Mutating a minibinder against a STAS/SEC14 domain-containing protein

The target is a STAS/SEC14 domain-containing protein from unclassified candidate division Zixibacteria.

Target sequence: MSFSMNFTIDADQERRVIFSKIYGIWKEETAHEYHDEFMKVVQPLLTEKWVKLINLLNWKTSYPEMVAVIGEHINWCHTHNAVYSIYVVDNPITRNQLKRMIAHSDYPEECKIFASVSEADRFLKEKGF

Starting binder: SKREELRARIIARVAEFYANPSPAVSPEELRRLVERVADIILEILELLVEFGGEFTDEWFRKLDALHAENKEIDAIIKGLN

Every structure and binding outcome here is a computed prediction, with no experimental measurement behind it.

Should the binder mutation Ile41Tyr be considered a gain of binding over the starting design?

Prediction: No, it loses binding. Ile41, in the binder's second helix, rests against target Ile93 and Asn96. The tyrosine variant cannot be placed reliably on the target, so its contacts offer no explanation. The starting design remains the incumbent, the best so far and the basis for the next variant.

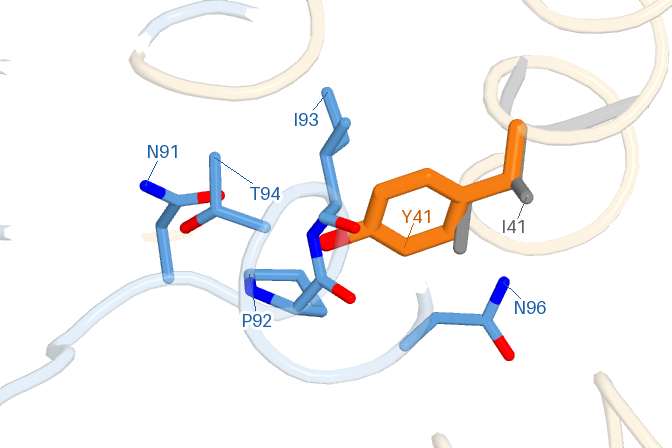
Ile41Tyr laid onto the earlier design's pose, with the old side chain gray, the new one orange, and target Asn91, Pro92, Ile93, Thr94 and Asn96 blue. Each close-up shows one of several predicted models, with close polar atoms joined by dashes; some don't hold up in repeat predictions, and the text doesn't count them.

Is the Glu54Met variant affinity-enhancing, affinity-reducing or neutral?

Prediction: Affinity-reducing. Glu54 lies in a binder loop and makes no steady target contact, yet with methionine the binding mode becomes uncertain. The contacts do not show why, and glutamate stays.

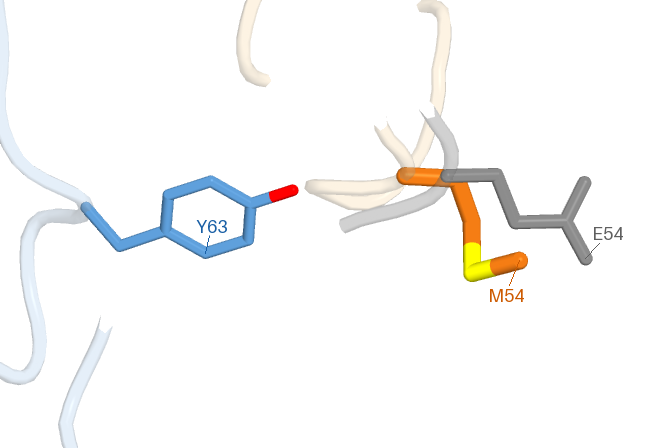
Glu54Met beside target Tyr63.

How does Leu48Met rate as a modification to binding?

Prediction: Neutral, most likely. Leu48, in helix 2, lies against target Ser62, Tyr63 and Pro64. Methionine, also nonpolar but more flexible, keeps those partners and reaches target Thr61 without evident benefit. The incumbent stands.

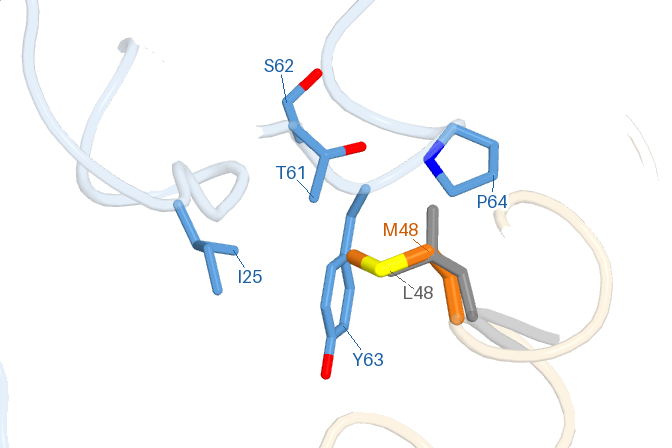
Leu48Met with target Ile25, Thr61, Ser62, Tyr63 and Pro64.

Should Arg13Asp with Trp59Phe be considered a gain-of-binding variant?

Prediction: Yes, it gains binding by a large margin. Arg13, in helix 1, hydrogen-bonds to target Asn96. Aspartate keeps that bond and adds salt bridges to target Arg95 and Lys99, which binder Glu16 now engages too. In helix 3, Phe59 leans on target Ile25 as tryptophan does.

Replacing a positive charge with a negative one beside a basic patch plausibly explains the gain, although neither mutation is tested alone. This variant becomes the incumbent.

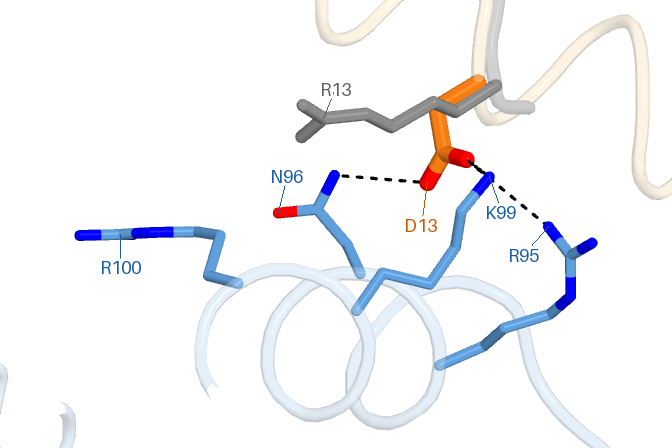
Arg13Asp with target Arg95, Asn96, Lys99 and Arg100.

Does Arg9Glu with Phe55Ile enhance affinity, reduce it or leave it unchanged?

Prediction: It enhances affinity. Binder position 9, in helix 1, has no steady target contact with either side chain. At loop position 55, isoleucine keeps phenylalanine's contacts with target Ile25 and Lys27 but gives up Tyr63. These contacts do not explain the gain, though a more negative binder may suit the target's basic patch at a distance. Both mutations carry forward.

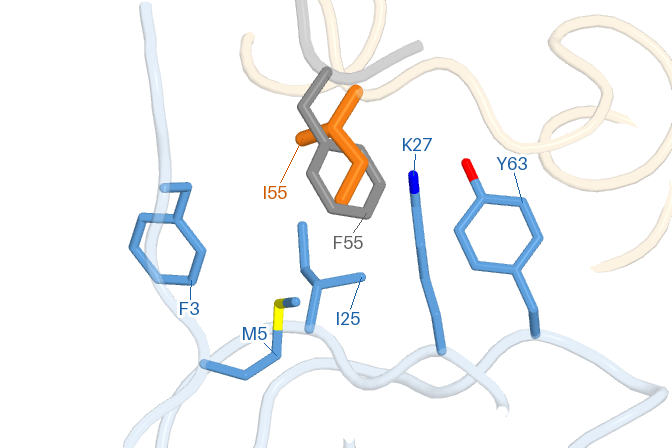
Phe55Ile among target Phe3, Met5, Ile25, Lys27 and Tyr63.

How does Ile10Lys rate as a change to the incumbent's binding?

Prediction: Neutral, most likely. Ile10, in helix 1, only grazes target Asn96, whereas lysine lies against it and forms a hydrogen bond. However, the new positive charge sits near target Arg100, and binder Glu16 loses its salt bridge to target Arg95. These effects may cancel, and isoleucine stays.

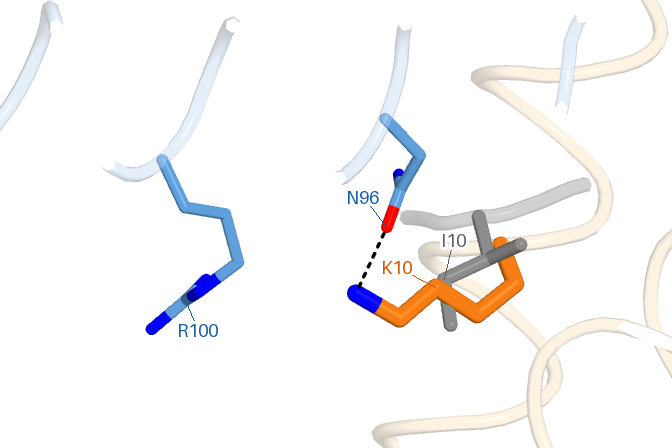
Ile10Lys near target Asn96 and Arg100.

Should Glu54His be considered a gain-of-binding variant?

Prediction: No, binding is neutral. In the current incumbent, the loop backbone at Glu54 hydrogen-bonds to target Tyr63. Histidine merely brushes that tyrosine, suggesting that the bond is dispensable. The mutation is not kept.

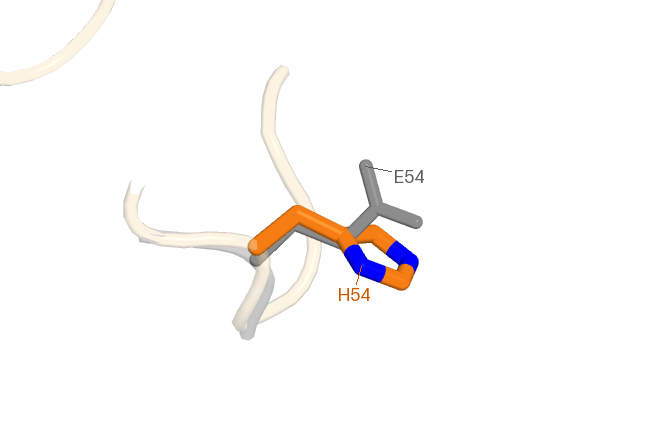
Glu54His, with no target residue close enough to be drawn.

Is Phe17Tyr affinity-enhancing, affinity-reducing or neutral?

Prediction: Neutral. Phe17, in helix 1, covers target Asp90, Asn91, Pro92 and Arg95. Tyrosine preserves most of this packing and hydrogen-bonds to the backbone of target Asp90. Such a bond may only repay the cost of taking a hydroxyl out of water. Phenylalanine stays.

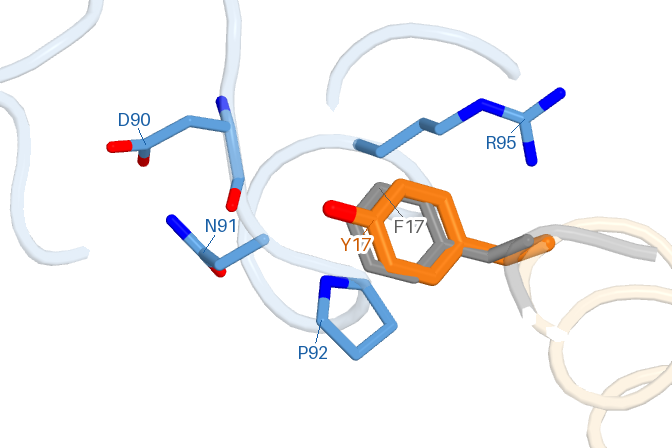
Phe17Tyr with target Asp90, Asn91, Pro92 and Arg95.

How does Ile55Tyr with Asn70Tyr rate as a modification to binding?

Prediction: Harmful, most likely. In the binder loop, Tyr55 retains target Ile25 and Lys27 and adds Tyr63. In helix 3, Tyr70 retains target Pro92 and Ile93 and adds Asn91. Despite further new contacts, binder His67 loses its hydrogen bond to the target Lys60 backbone, while binder Ile40 and Leu63 leave target Ile93 and Thr61, respectively. The rings may push neighboring residues out of place, but neither can be blamed alone. Both are dropped.

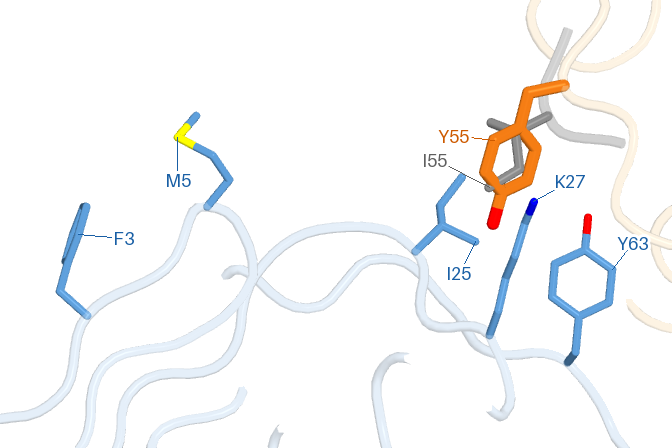
Ile55Tyr among target Phe3, Met5, Ile25, Lys27 and Tyr63.

Does Ile41Thr count as a gain-of-binding variant?

Prediction: No, binding is neutral. The smaller, polar threonine scarcely reaches target Ile93 and Asn96, isoleucine's partners, and binder Glu16 loses its bridge to target Arg95. Snug packing at position 41 therefore seems unnecessary in this incumbent, which stays unchanged.

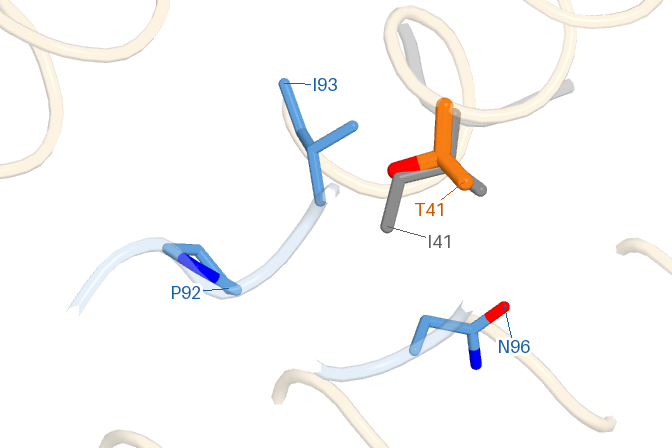
Ile41Thr with target Pro92, Ile93 and Asn96.

Is Ile40Val with Ile41Ala affinity-enhancing, affinity-reducing or neutral?

Prediction: Neutral. Both shortened helix 2 side chains still touch target Ile93, though position 41 loses target Asn96. Binder Val37, Ile44 and Leu63 gain contacts while Glu16 and Phe17 lose some, so the interface may resettle around the smaller residues. Neither mutation is kept.

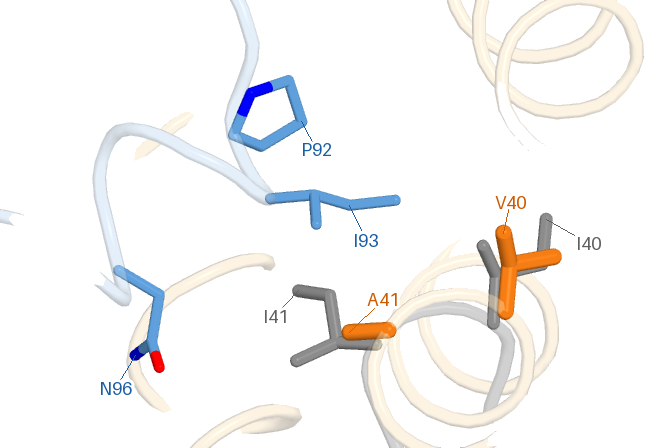
Ile40Val and Ile41Ala with target Pro92, Ile93 and Asn96.

How does Tyr18Ile with Ile40Phe rate as a change to binding?

Prediction: Very harmful, most likely. Binder Tyr18, in a loop, rests on target Pro92, and binder Ile40 on target Ile93. The variant has no dependable bound arrangement. Removing a ring from the proline or crowding its neighbor could be responsible, but the effects cannot be separated. The incumbent stands.

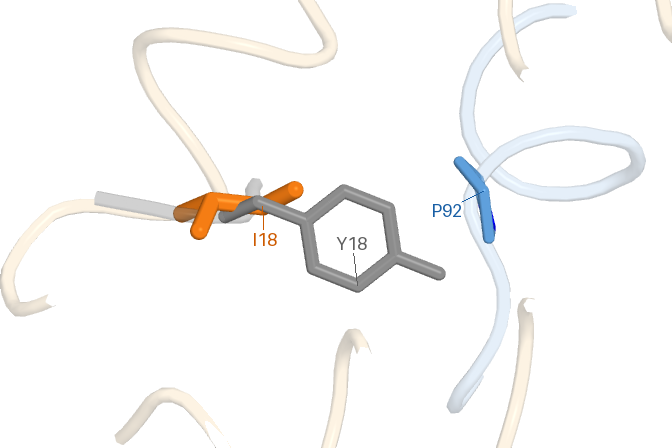
Tyr18Ile laid onto the earlier design's pose, beside target Pro92.

Should Phe17Met with Asn70Trp be considered a gain-of-binding variant?

Prediction: No, it loses binding heavily. Met17 keeps the ring's contacts with target Asp90 through Pro92 but misses Arg95. Trp70 adds target Asn91 to Pro92 and Ile93. Meanwhile, binder Asp13 loses its hydrogen bond to target Asn96, and binder Tyr18 and Ile40 lose their packing. Bulk at position 70 is again a suspect, though never tested alone. Neither mutation carries forward.

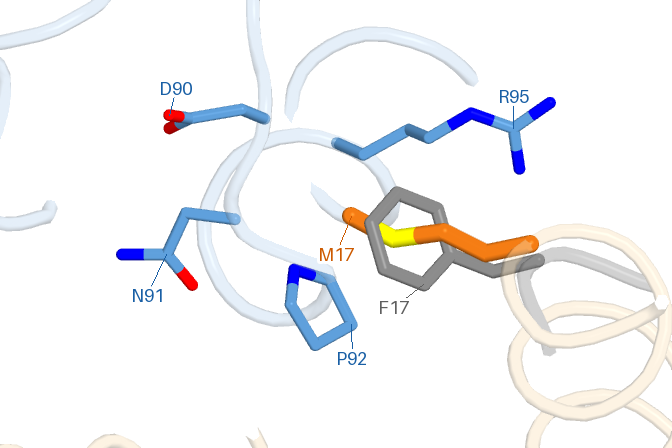
Phe17Met with target Asp90, Asn91, Pro92 and Arg95.

Does Ile41Phe enhance affinity, reduce it or leave it unchanged?

Prediction: Affinity is about unchanged. Phenylalanine keeps target Ile93 and Asn96 and reaches Gln97, with contacts both gained and lost elsewhere. Size alone thus seems a poor explanation for the Ile41Tyr result, where the hydroxyl or the different parent design may matter. Isoleucine stays.

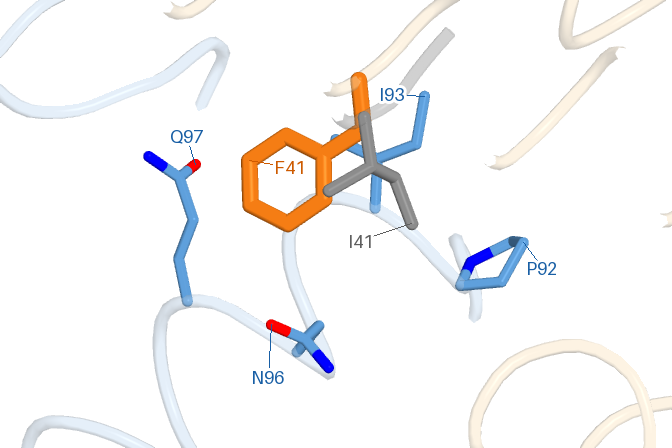
Ile41Phe with target Pro92, Ile93, Asn96 and Gln97.

How does Ile41Leu with Gly53Tyr rate as a modification to binding?

Prediction: Neutral, most likely. Leu41 adds target Gln97 to isoleucine's partners. In the loop, Tyr53 preserves glycine's backbone hydrogen bond to target Lys27, lies against target Lys27 and Tyr63, and hydrogen-bonds to target Glu65. Losses at binder Glu16, Phe17 and His67 may offset these additions. The incumbent stands.

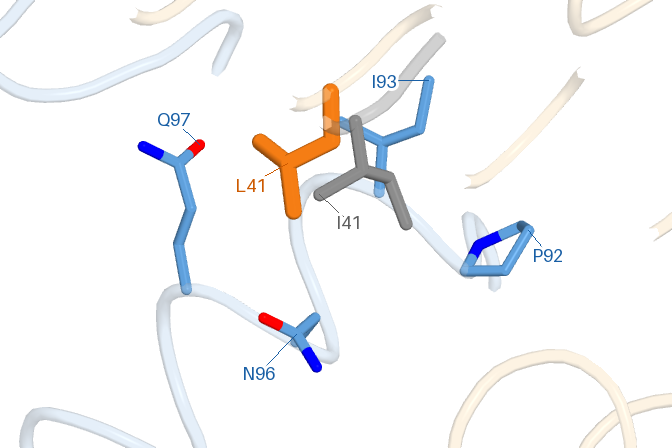
Ile41Leu with target Pro92, Ile93, Asn96 and Gln97.

Should Phe51Ser be considered a gain-of-binding variant?

Prediction: Yes, it gains binding. Phe51, at the end of helix 2, makes only glancing contact with target Tyr63. Serine hydrogen-bonds to it, and binder Leu48 gains contact with target Ser62. A small polar partner apparently suits this spot better than an underused ring. This variant becomes the incumbent.

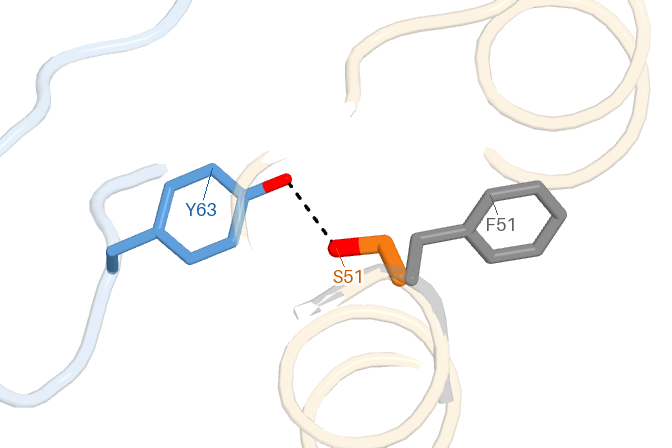
Phe51Ser beside target Tyr63.

Is Leu48Phe affinity-enhancing, affinity-reducing or neutral?

Prediction: Affinity-reducing. Leucine contacts target Ser62 and Tyr63, and phenylalanine adds Thr61 and Pro64. However, binder Ser51 loses its hydrogen bond to target Tyr63, and the backbone of binder Gly53 switches from target Lys27 to Tyr63. The rigid ring may disturb a site that tolerates flexible methionine in the starting design. Leucine stays.

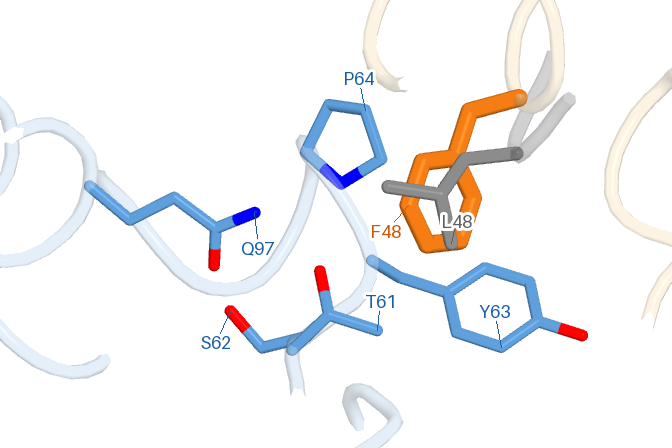
Leu48Phe with target Thr61, Ser62, Tyr63, Pro64 and Gln97.

The best design overall carries Arg9Glu, Arg13Asp, Phe51Ser, Phe55Ile and Trp59Phe. It is predicted to bind far better than the start, with a confidently modelled interface.

Final binder: SKREELRAEIIADVAEFYANPSPAVSPEELRRLVERVADIILEILELLVESGGEITDEFFRKLDALHAENKEIDAIIKGLN

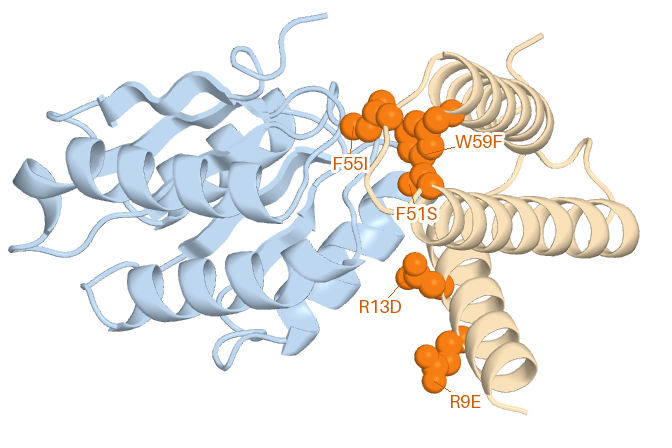
The final complex, with the target pale blue, the binder pale orange and side chains that differ from the start as orange spheres.

The predictions favor acidic side chains at binder positions 13 and 16, facing target Arg95 and Lys99. They also favor a largely nonpolar cradle for target Pro92 and Ile93, built from rings at binder positions 17 and 18, aliphatic residues at 37, 40 and 44, and Asn70 alongside. Position 41 accepts a range of sizes.

Target Ile25 is covered by hydrophobic binder residues Ile55, Phe59, Phe60 and Leu63, while target Lys60 pairs with binder Asp64 and His67. Around target Tyr63, the predictions favor a medium nonpolar side chain at binder position 48 and a small hydrogen-bonding one at 51.

They disfavor Leu48Phe and, at least in the starting design, Ile41Tyr and Glu54Met. Paired mutations also suggest avoiding large rings at binder positions 40 and 70 and keeping those at 17 and 18. Extra contacts from a bigger side chain tend to bring no predicted gain when existing ones are lost in exchange.